# Fitting a nanobody to a bacterial SCP2 domain

A surface rich in methionine is an awkward thing to grip. Its side chains are greasy and flexible, with few polar groups to fix a partner in place. The site on this target, a bacterial SCP2 domain-containing protein, combined methionine-rich helices with neighboring strands and several positive charges.

Target sequence: MTAVFPSDEWLKGLEEKLNSDRKYAEIAKDWEGDLVFVIEPEGNLKEQLTFYLDLWHGSCRKVEYKPSLKSYPNPTFILTASYDNITEILSGKMNPMTAMMTSKLKVKGSLGYMMRNVPTVLDFVRVAQEATEEIL

Starting binder, a 120-residue nanobody: EVQLVESGGGLVQPGGSLRLSCAASGFTISSYANSWVRQAPGKGLEWIGGIDESGDTDYNPSLKSLVTISRDNSKNTLYLQMNSLRAEDTATYYCATFNEEPDGYFKAYWGQGTTVTVSS

Co-folded model of the target and the binder:
């Protein structure tokens, strides 16, 4: 329920909140695309961490903590950042659009689609911040 | 060579308006997503808004009523119109373009910035 980032429990809590948040459901109602996050070691993270979310029409259909990359060979977006950059985004110290613009959050996929859906991106991050009680 | 040059900054009184320009060279500005960002003294970068290849705009919700982004493709130039300026709008303003690299990741290219000072 309350979860420490990063963990499987945190990711499942995020899935639950995405599927119950009415604001996210409306803002993200047209979003079609799954995400792979690749978090590079830095600070308190000693090994690379990956996780997966299947985001679709205002819902999260699946999450997976530490998947094999072979399980998801063609995600809609791959999002890569160092651990410290991810924690700044989760703590509200860095806007995700600013992170993209400074290459602190690298994106593979259709940036035009992402830029046309900035409210959805910002609201996803809001829900992730609300799902996070403590950052390791 | 991808190059972005911002202009139009300067000293302006509170309540005033200002239009910033970003002249692009070495690429076609309408082929990519473009953004305006700013950095106030002693603060981090703040995203203002962006315009995509189709001309659709989106804005930082906290600034939406104060700014308008436009693009003139015939001049290869991006614009930021700012109205009702306040002292907290004092910052260096940058434009950026997001070009796709061969590996499929995007890379942001930045200008040198233009400084806006809002002061009595």
């Amino acid at each position: 329920m309350t979860a420490v980032f990063p963990s499987d429990e945190w990711l499942k809590g995020l899935e639950e909140k995405l599927n119950s948040d009415r604001k996210y459901a409306e803002i993200a109602k047209d979003w079609e695309g799954d995400l792979v996050f690749v978090i590079e070691p830095e600070g308190n993270l000693k090994e690379q961490l990956t996780f997966y979310l299947d985001l679709w029409h205002g819902s999260c259909r699946k999450v997976e903590y530490k998947p094999s990359l072979k399980s998801y060979p063609n995600p809609t977006f791959i999002l890569t950042a160092s651990y410290d950059n991810i924690t700044e985004i989760l703590s509200g110290k860095m806007n995700p659009m600013t992170a993209m613009m400074t290459s602190k959050l690298k994106v593979k996929g259709s940036l035009g689609y992402m830029m046309r859906n900035v409210p959805t991106v910002l609201d996803f991050v809001r829900v992730a911040q609300e799902a996070t009680e403590e950052i390791l | 060579e991808v190059q972005l040059v911002e202009s139009g900054g300067g000293l302006v009184q509170p309540g005033g308006s200002l239009r910033l320009s970003c002249a692009a060279s070495g690429f076609t500005i309408s082929s990519y997503a473009n953004s305006w960002v700013r950095q106030a003294p002693g603060k981090g970068l703040e995203w203002i808004g962006g315009i995509d290849e189709s001309g659709d705009t989106d804005y930082n919700p906290s600034l939406k009523s104060l700014v308008t982004i436009s693009r003139d493709n015939s001049k290869n130039t991006l614009y930021l119109q700012m109205n009702s300026l306040r002292a907290e709008d004092t910052a260096t303003y940058y434009c950026a373009t997001f070009n796709e690299e061969p590996d499929g990741y995007f890379k942001a290219y930045w200008g040198q910035g233009t400084t806006v000072t809002v002061s009595s």

All structures and binding changes here were computed from a model of the interface, not measured. Residues are numbered sequentially along each chain, without an antibody numbering scheme. Each trial changed the binder and was compared with the parent sequence, meaning the best design up to that point.

Trial 1. F98→M and Y105→R replaced two aromatic residues in CDR3, the binder's third variable loop. F98 had rested against target M101 and L111, and Y105 had lain along target K106, V107 and K108. Predicted affinity fell sharply. The model could not place the variant reliably; lost ring packing was a plausible cause, but the two changes could not be separated.

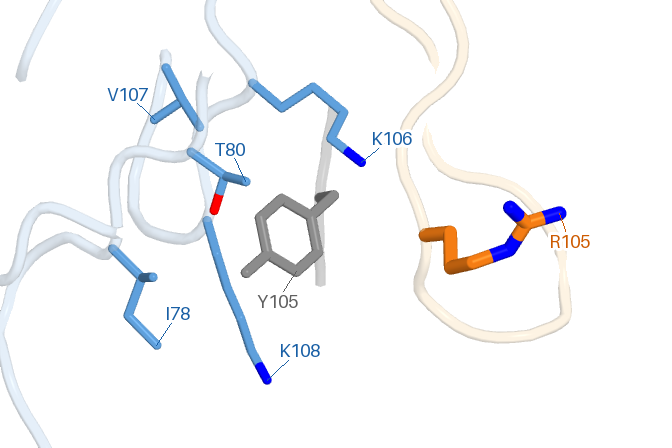
Y105→R overlaid on the parent pose near target I78, T80 and K106 to K108, with the old side chain gray, the new one orange and target residues blue. Dashes in these pictures mark polar contacts in a single prediction; some don't hold up in repeat predictions, and the text doesn't count them.

Trial 2. A108→N put an amide in place of a CDR3 methyl group that had touched target M101. According to the structural model, binding decreased. No dependable pose emerged, though a larger, polar group probably suited the methionine less well.

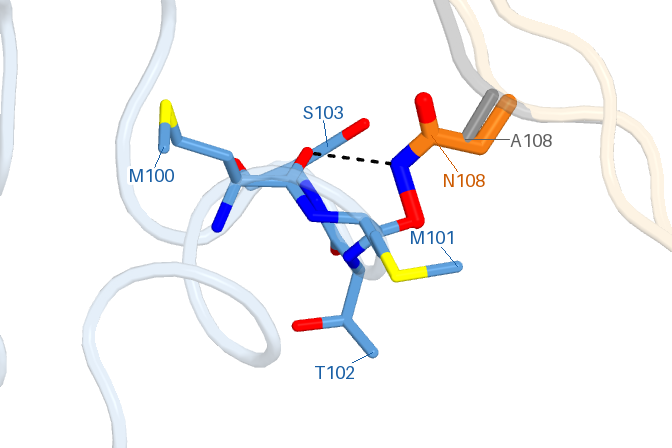
A108→N beside target M100, M101, T102 and S103.

Trial 3. G104→I added a branched side chain to CDR3, where glycine had only grazed target V107, K108 and G109. The computed result was weaker binding. The variant's position was uncertain, but the loop may have needed glycine's small size or backbone freedom.

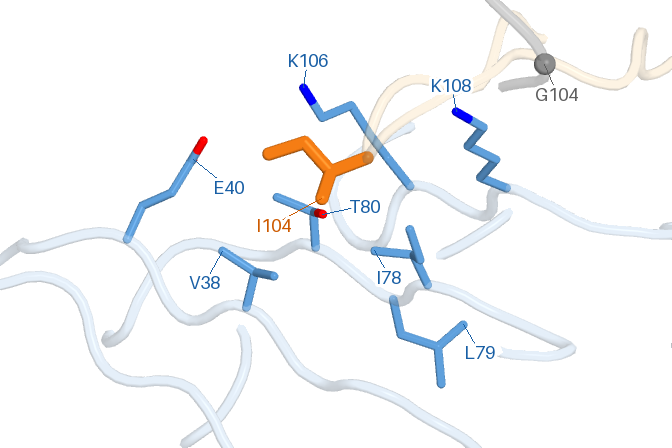
G104→I overlaid on the parent pose, near target residues including I78, T80, K106 and K108.

Trial 4. Y105→Q changed only the tyrosine lying along target K106, V107 and K108. The predicted interaction lost much of its strength against the parent sequence. There was no trustworthy structure to inspect, but glutamine probably could not replace a flat ring against the lysines' hydrocarbon stems.

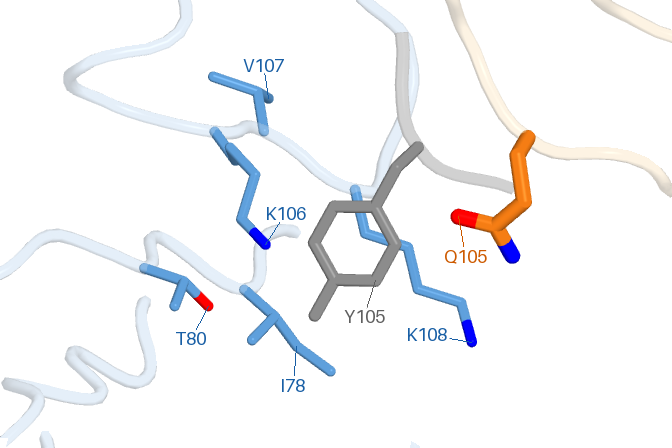
Y105→Q overlaid on the parent pose beside target I78, T80 and K106 to K108.

Trial 5. A33→V enlarged a CDR1 residue that had touched target M115. The modelled complex strengthened, and the change was carried forward. V33 reached target L111 as well as M115, suggesting that its two extra methyl groups filled spare hydrophobic space. Elsewhere, binder P61 gained contact with target L122, and binder Y105 with target T80.

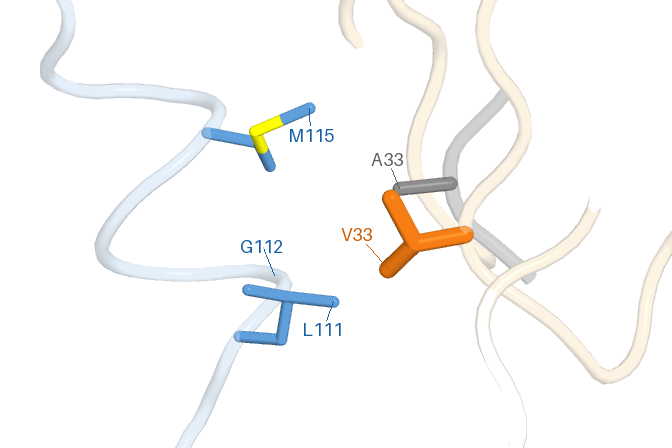
A33→V beside target L111, G112 and M115.

Trial 6. F106→L altered a CDR3 residue that had leaned on target L111 and shared a backbone hydrogen bond with target V107. The binder was predicted to hold on more loosely than the parent sequence. Leucine kept both interactions and also packed against V107, while binder F98 gained target M115. However, binder W47 and D56 lost contact with target M101 and R116, respectively, and binder D58 lost its hydrogen bond to target V118. The smaller side chain may have shifted how the whole nanobody sat.

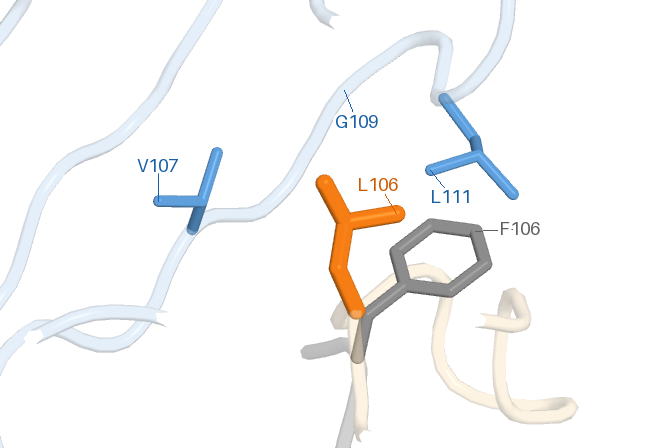
F106→L beside target V107, G109 and L111.

Trial 7. G104→L replaced the glycine that skimmed target V107 and K108. Predicted affinity dropped steeply, and the model settled on no clear arrangement. Leucine branches farther from the backbone than isoleucine, so the trouble seemed to go beyond one side chain's shape.

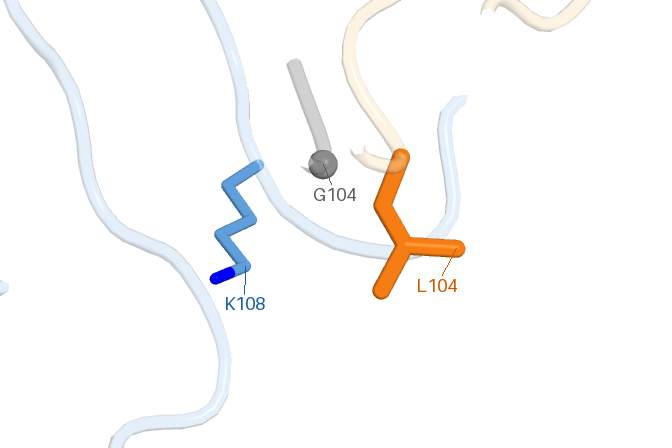
G104→L beside target K108.

Trial 8. D58→E and A108→L lengthened two side chains. In CDR2, D58 had touched target V118 and hydrogen-bonded to its backbone, while A108 had met target M101. The model indicated a large decrease in binding and gave no reliable pose. Crowding at binder position 108 would fit the asparagine result, although this trial isolated neither change.

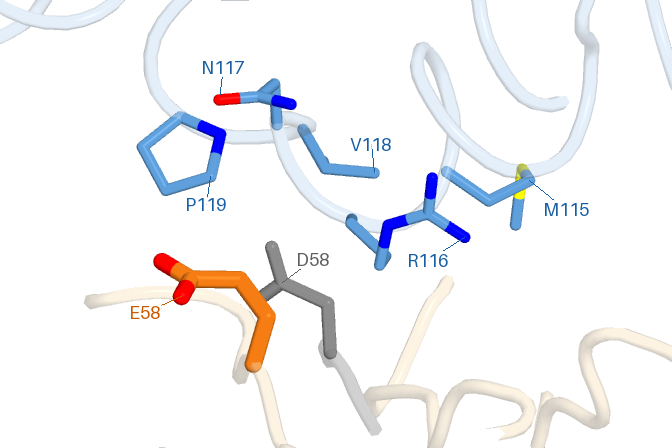
D58→E beside target M115 through P119.

Trial 9. D56→S removed a negative charge from a CDR2 residue lying against target R116. Computed binding was tighter, so S56 joined V33 in the parent sequence. Serine touched the same arginine, and the contacts did not explain the gain.

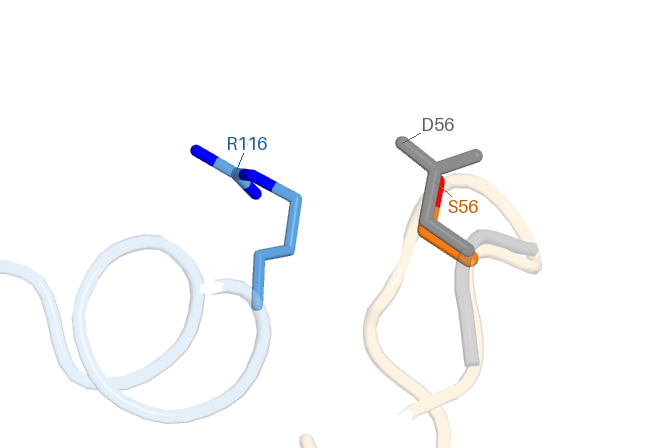
D56→S beside target R116.

Trial 10. K107→L exchanged a charged side chain for a hydrophobic one in the binder's CDR3, where lysine had only brushed target S103. The predicted interaction was far weaker than that of the parent sequence. Leucine made equally little contact, and binder Y105 lost its packing against target I78. An indirect effect on loop shape was possible, but the contacts hardly accounted for so large a loss.

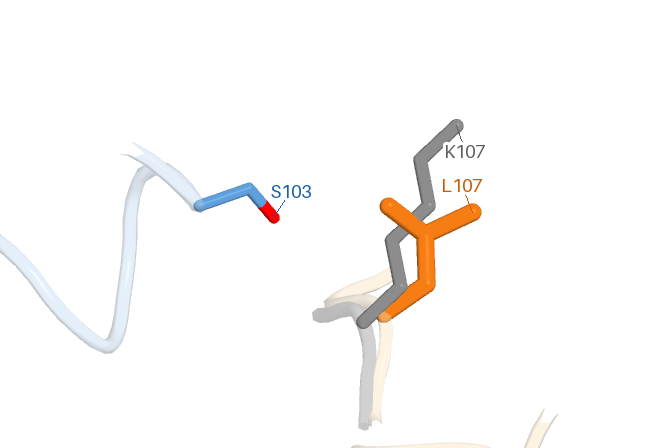
Binder K107→L beside target S103.

Trial 11. V33→I was paired with Y105→Q. V33 had nestled against target L111 and M115, while Y105 had covered target I78, T80 and K106 to K108, with a hydrogen bond to T80. The modelled complex weakened greatly, and its geometry was uncertain. Because Y105→Q had been very costly alone, the result said little about isoleucine.

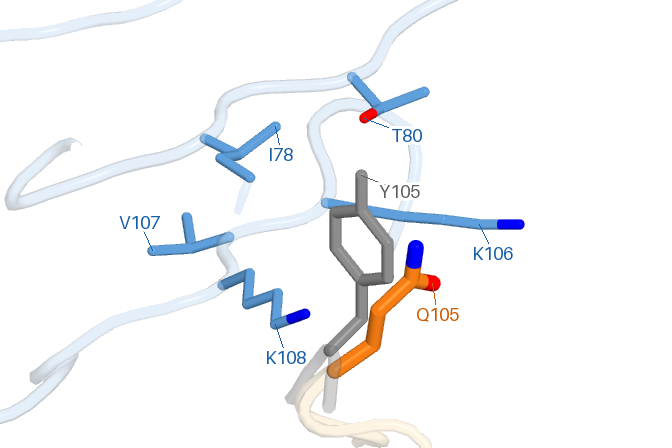
Y105→Q beside target I78, T80 and K106 to K108.

Trial 12. V33→L came with D103→G. The valine had contacted target L111 and M115, and D103 in CDR3 had made a backbone hydrogen bond to target K108. The binder was expected to hold on much more loosely than the parent sequence, and no convincing pose was found. Leucine might have overfilled its space, glycine might have slackened the loop, or both.

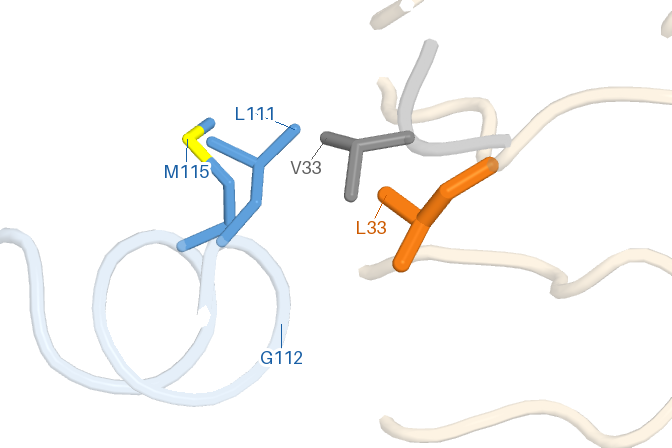
V33→L beside target L111, G112 and M115.

Trial 13. A108→S added a hydroxyl to the alanine resting on target M101. Predicted affinity went down markedly. Serine hydrogen-bonded to the M101 backbone and binder W110 gained contact with target T102, but the alanine's packing disappeared, and binder Y105 lost target I78 and T80. The new bond apparently did not repay the lost packing and the cost of stripping water from a hydroxyl.

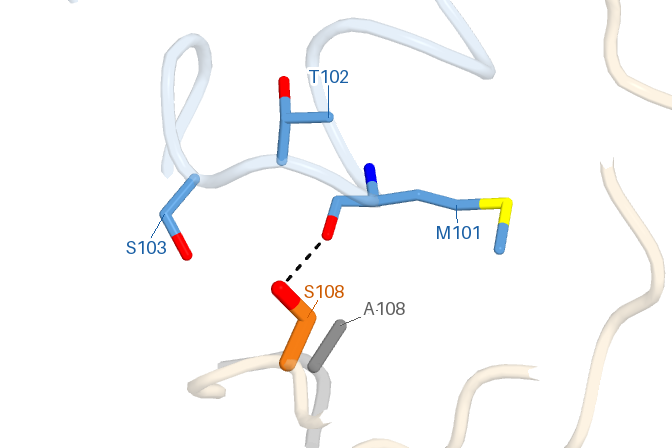
A108→S beside target M101, T102 and S103.

Trial 14. G104→Y placed an aromatic ring where glycine had made glancing contact with target V107 and K108. According to the model, binding decreased greatly. This variant could not be positioned with confidence either, adding to the suspicion that the loop tolerated little bulk here.

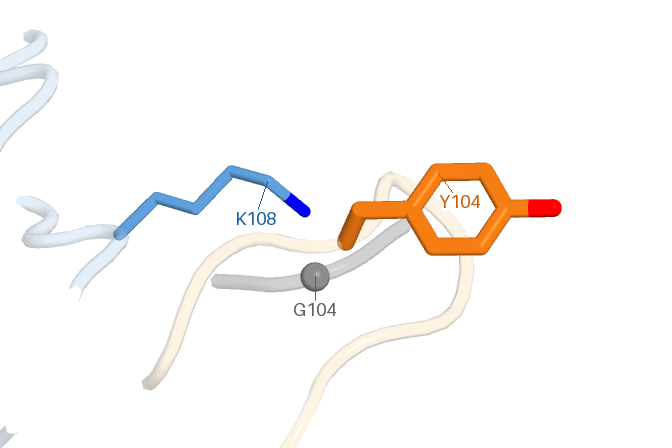
G104→Y beside target K108.

Trial 15. D58→E was combined with N99→M. D58 had met target V118 through packing and a hydrogen bond, whereas N99 in CDR3 had no consistent target contact. Computed binding was much tighter, and both changes entered the parent sequence. E58 gave up the hydrogen bond but lay across target R116, V118 and P119, while M99 still made no lasting contact. Glutamate's longer reach may have helped, or methionine may have steadied CDR3 from within; neither was tested alone.

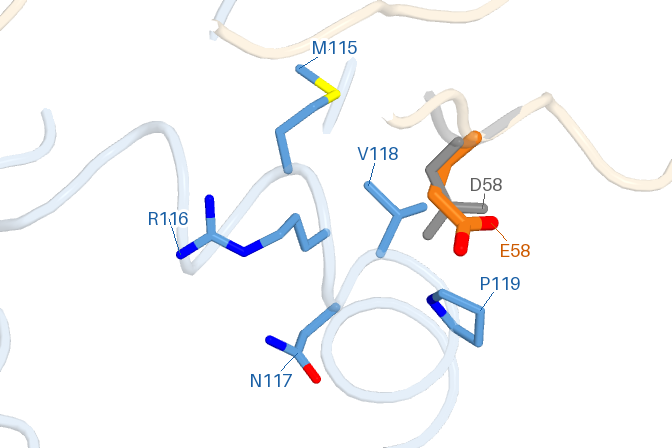
D58→E beside target M115 through P119.

Trial 16. A108→T introduced a branched, hydroxyl-bearing side chain where alanine had touched target M101. The predicted interaction lost a great deal of strength against the parent sequence. Like serine, threonine traded packing for a hydrogen bond to the M101 backbone. Binder W110 gained target T102 but lost its own bond to that backbone, and binder F98 lost target M100. The hydroxyl may simply have displaced an existing partner while disturbing the fit.

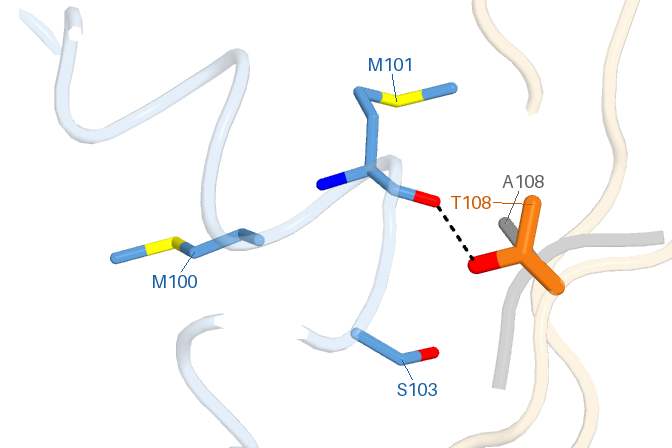
A108→T beside target M100, M101 and S103.

The best design overall came from trial 15. It carried A33→V, D56→S, D58→E and N99→M, and its predicted binding was far better than that of the starting nanobody.

Final sequence: EVQLVESGGGLVQPGGSLRLSCAASGFTISSYVNSWVRQAPGKGLEWIGGIDESGSTEYNPSLKSLVTISRDNSKNTLYLQMNSLRAEDTATYYCATFMEEPDGYFKAYWGQGTTVTVSS

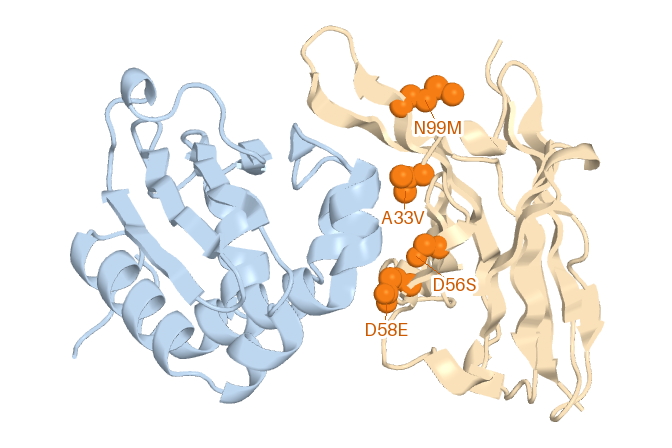
The final complex, with the target pale blue, the binder pale orange and side chains that differ from the start shown as orange spheres.

What this target wanted, in the predictions, was a close hydrophobic fit over its helices. In the confidently modelled final complex, binder S35, V37, W47, F98, A108 and W110 surrounded target M101, while binder V33, favored over alanine, covered target L111 and M115. Along the target's strands, the predictions favored aromatic rings at binder positions 105 and 106, accompanied by backbone hydrogen bonds from D103 and F106. Around target R116 they favored a polar CDR2, with a salt bridge from D52, a small serine at 56 and glutamate at 58, the last favored only in combination with M99.

The predictions argued against bulk at binder G104, larger or polar replacements for binder A108, and leucine in place of binder K107. Light contact did not make a position free to change, and a new hydrogen bond was no substitute for snug packing.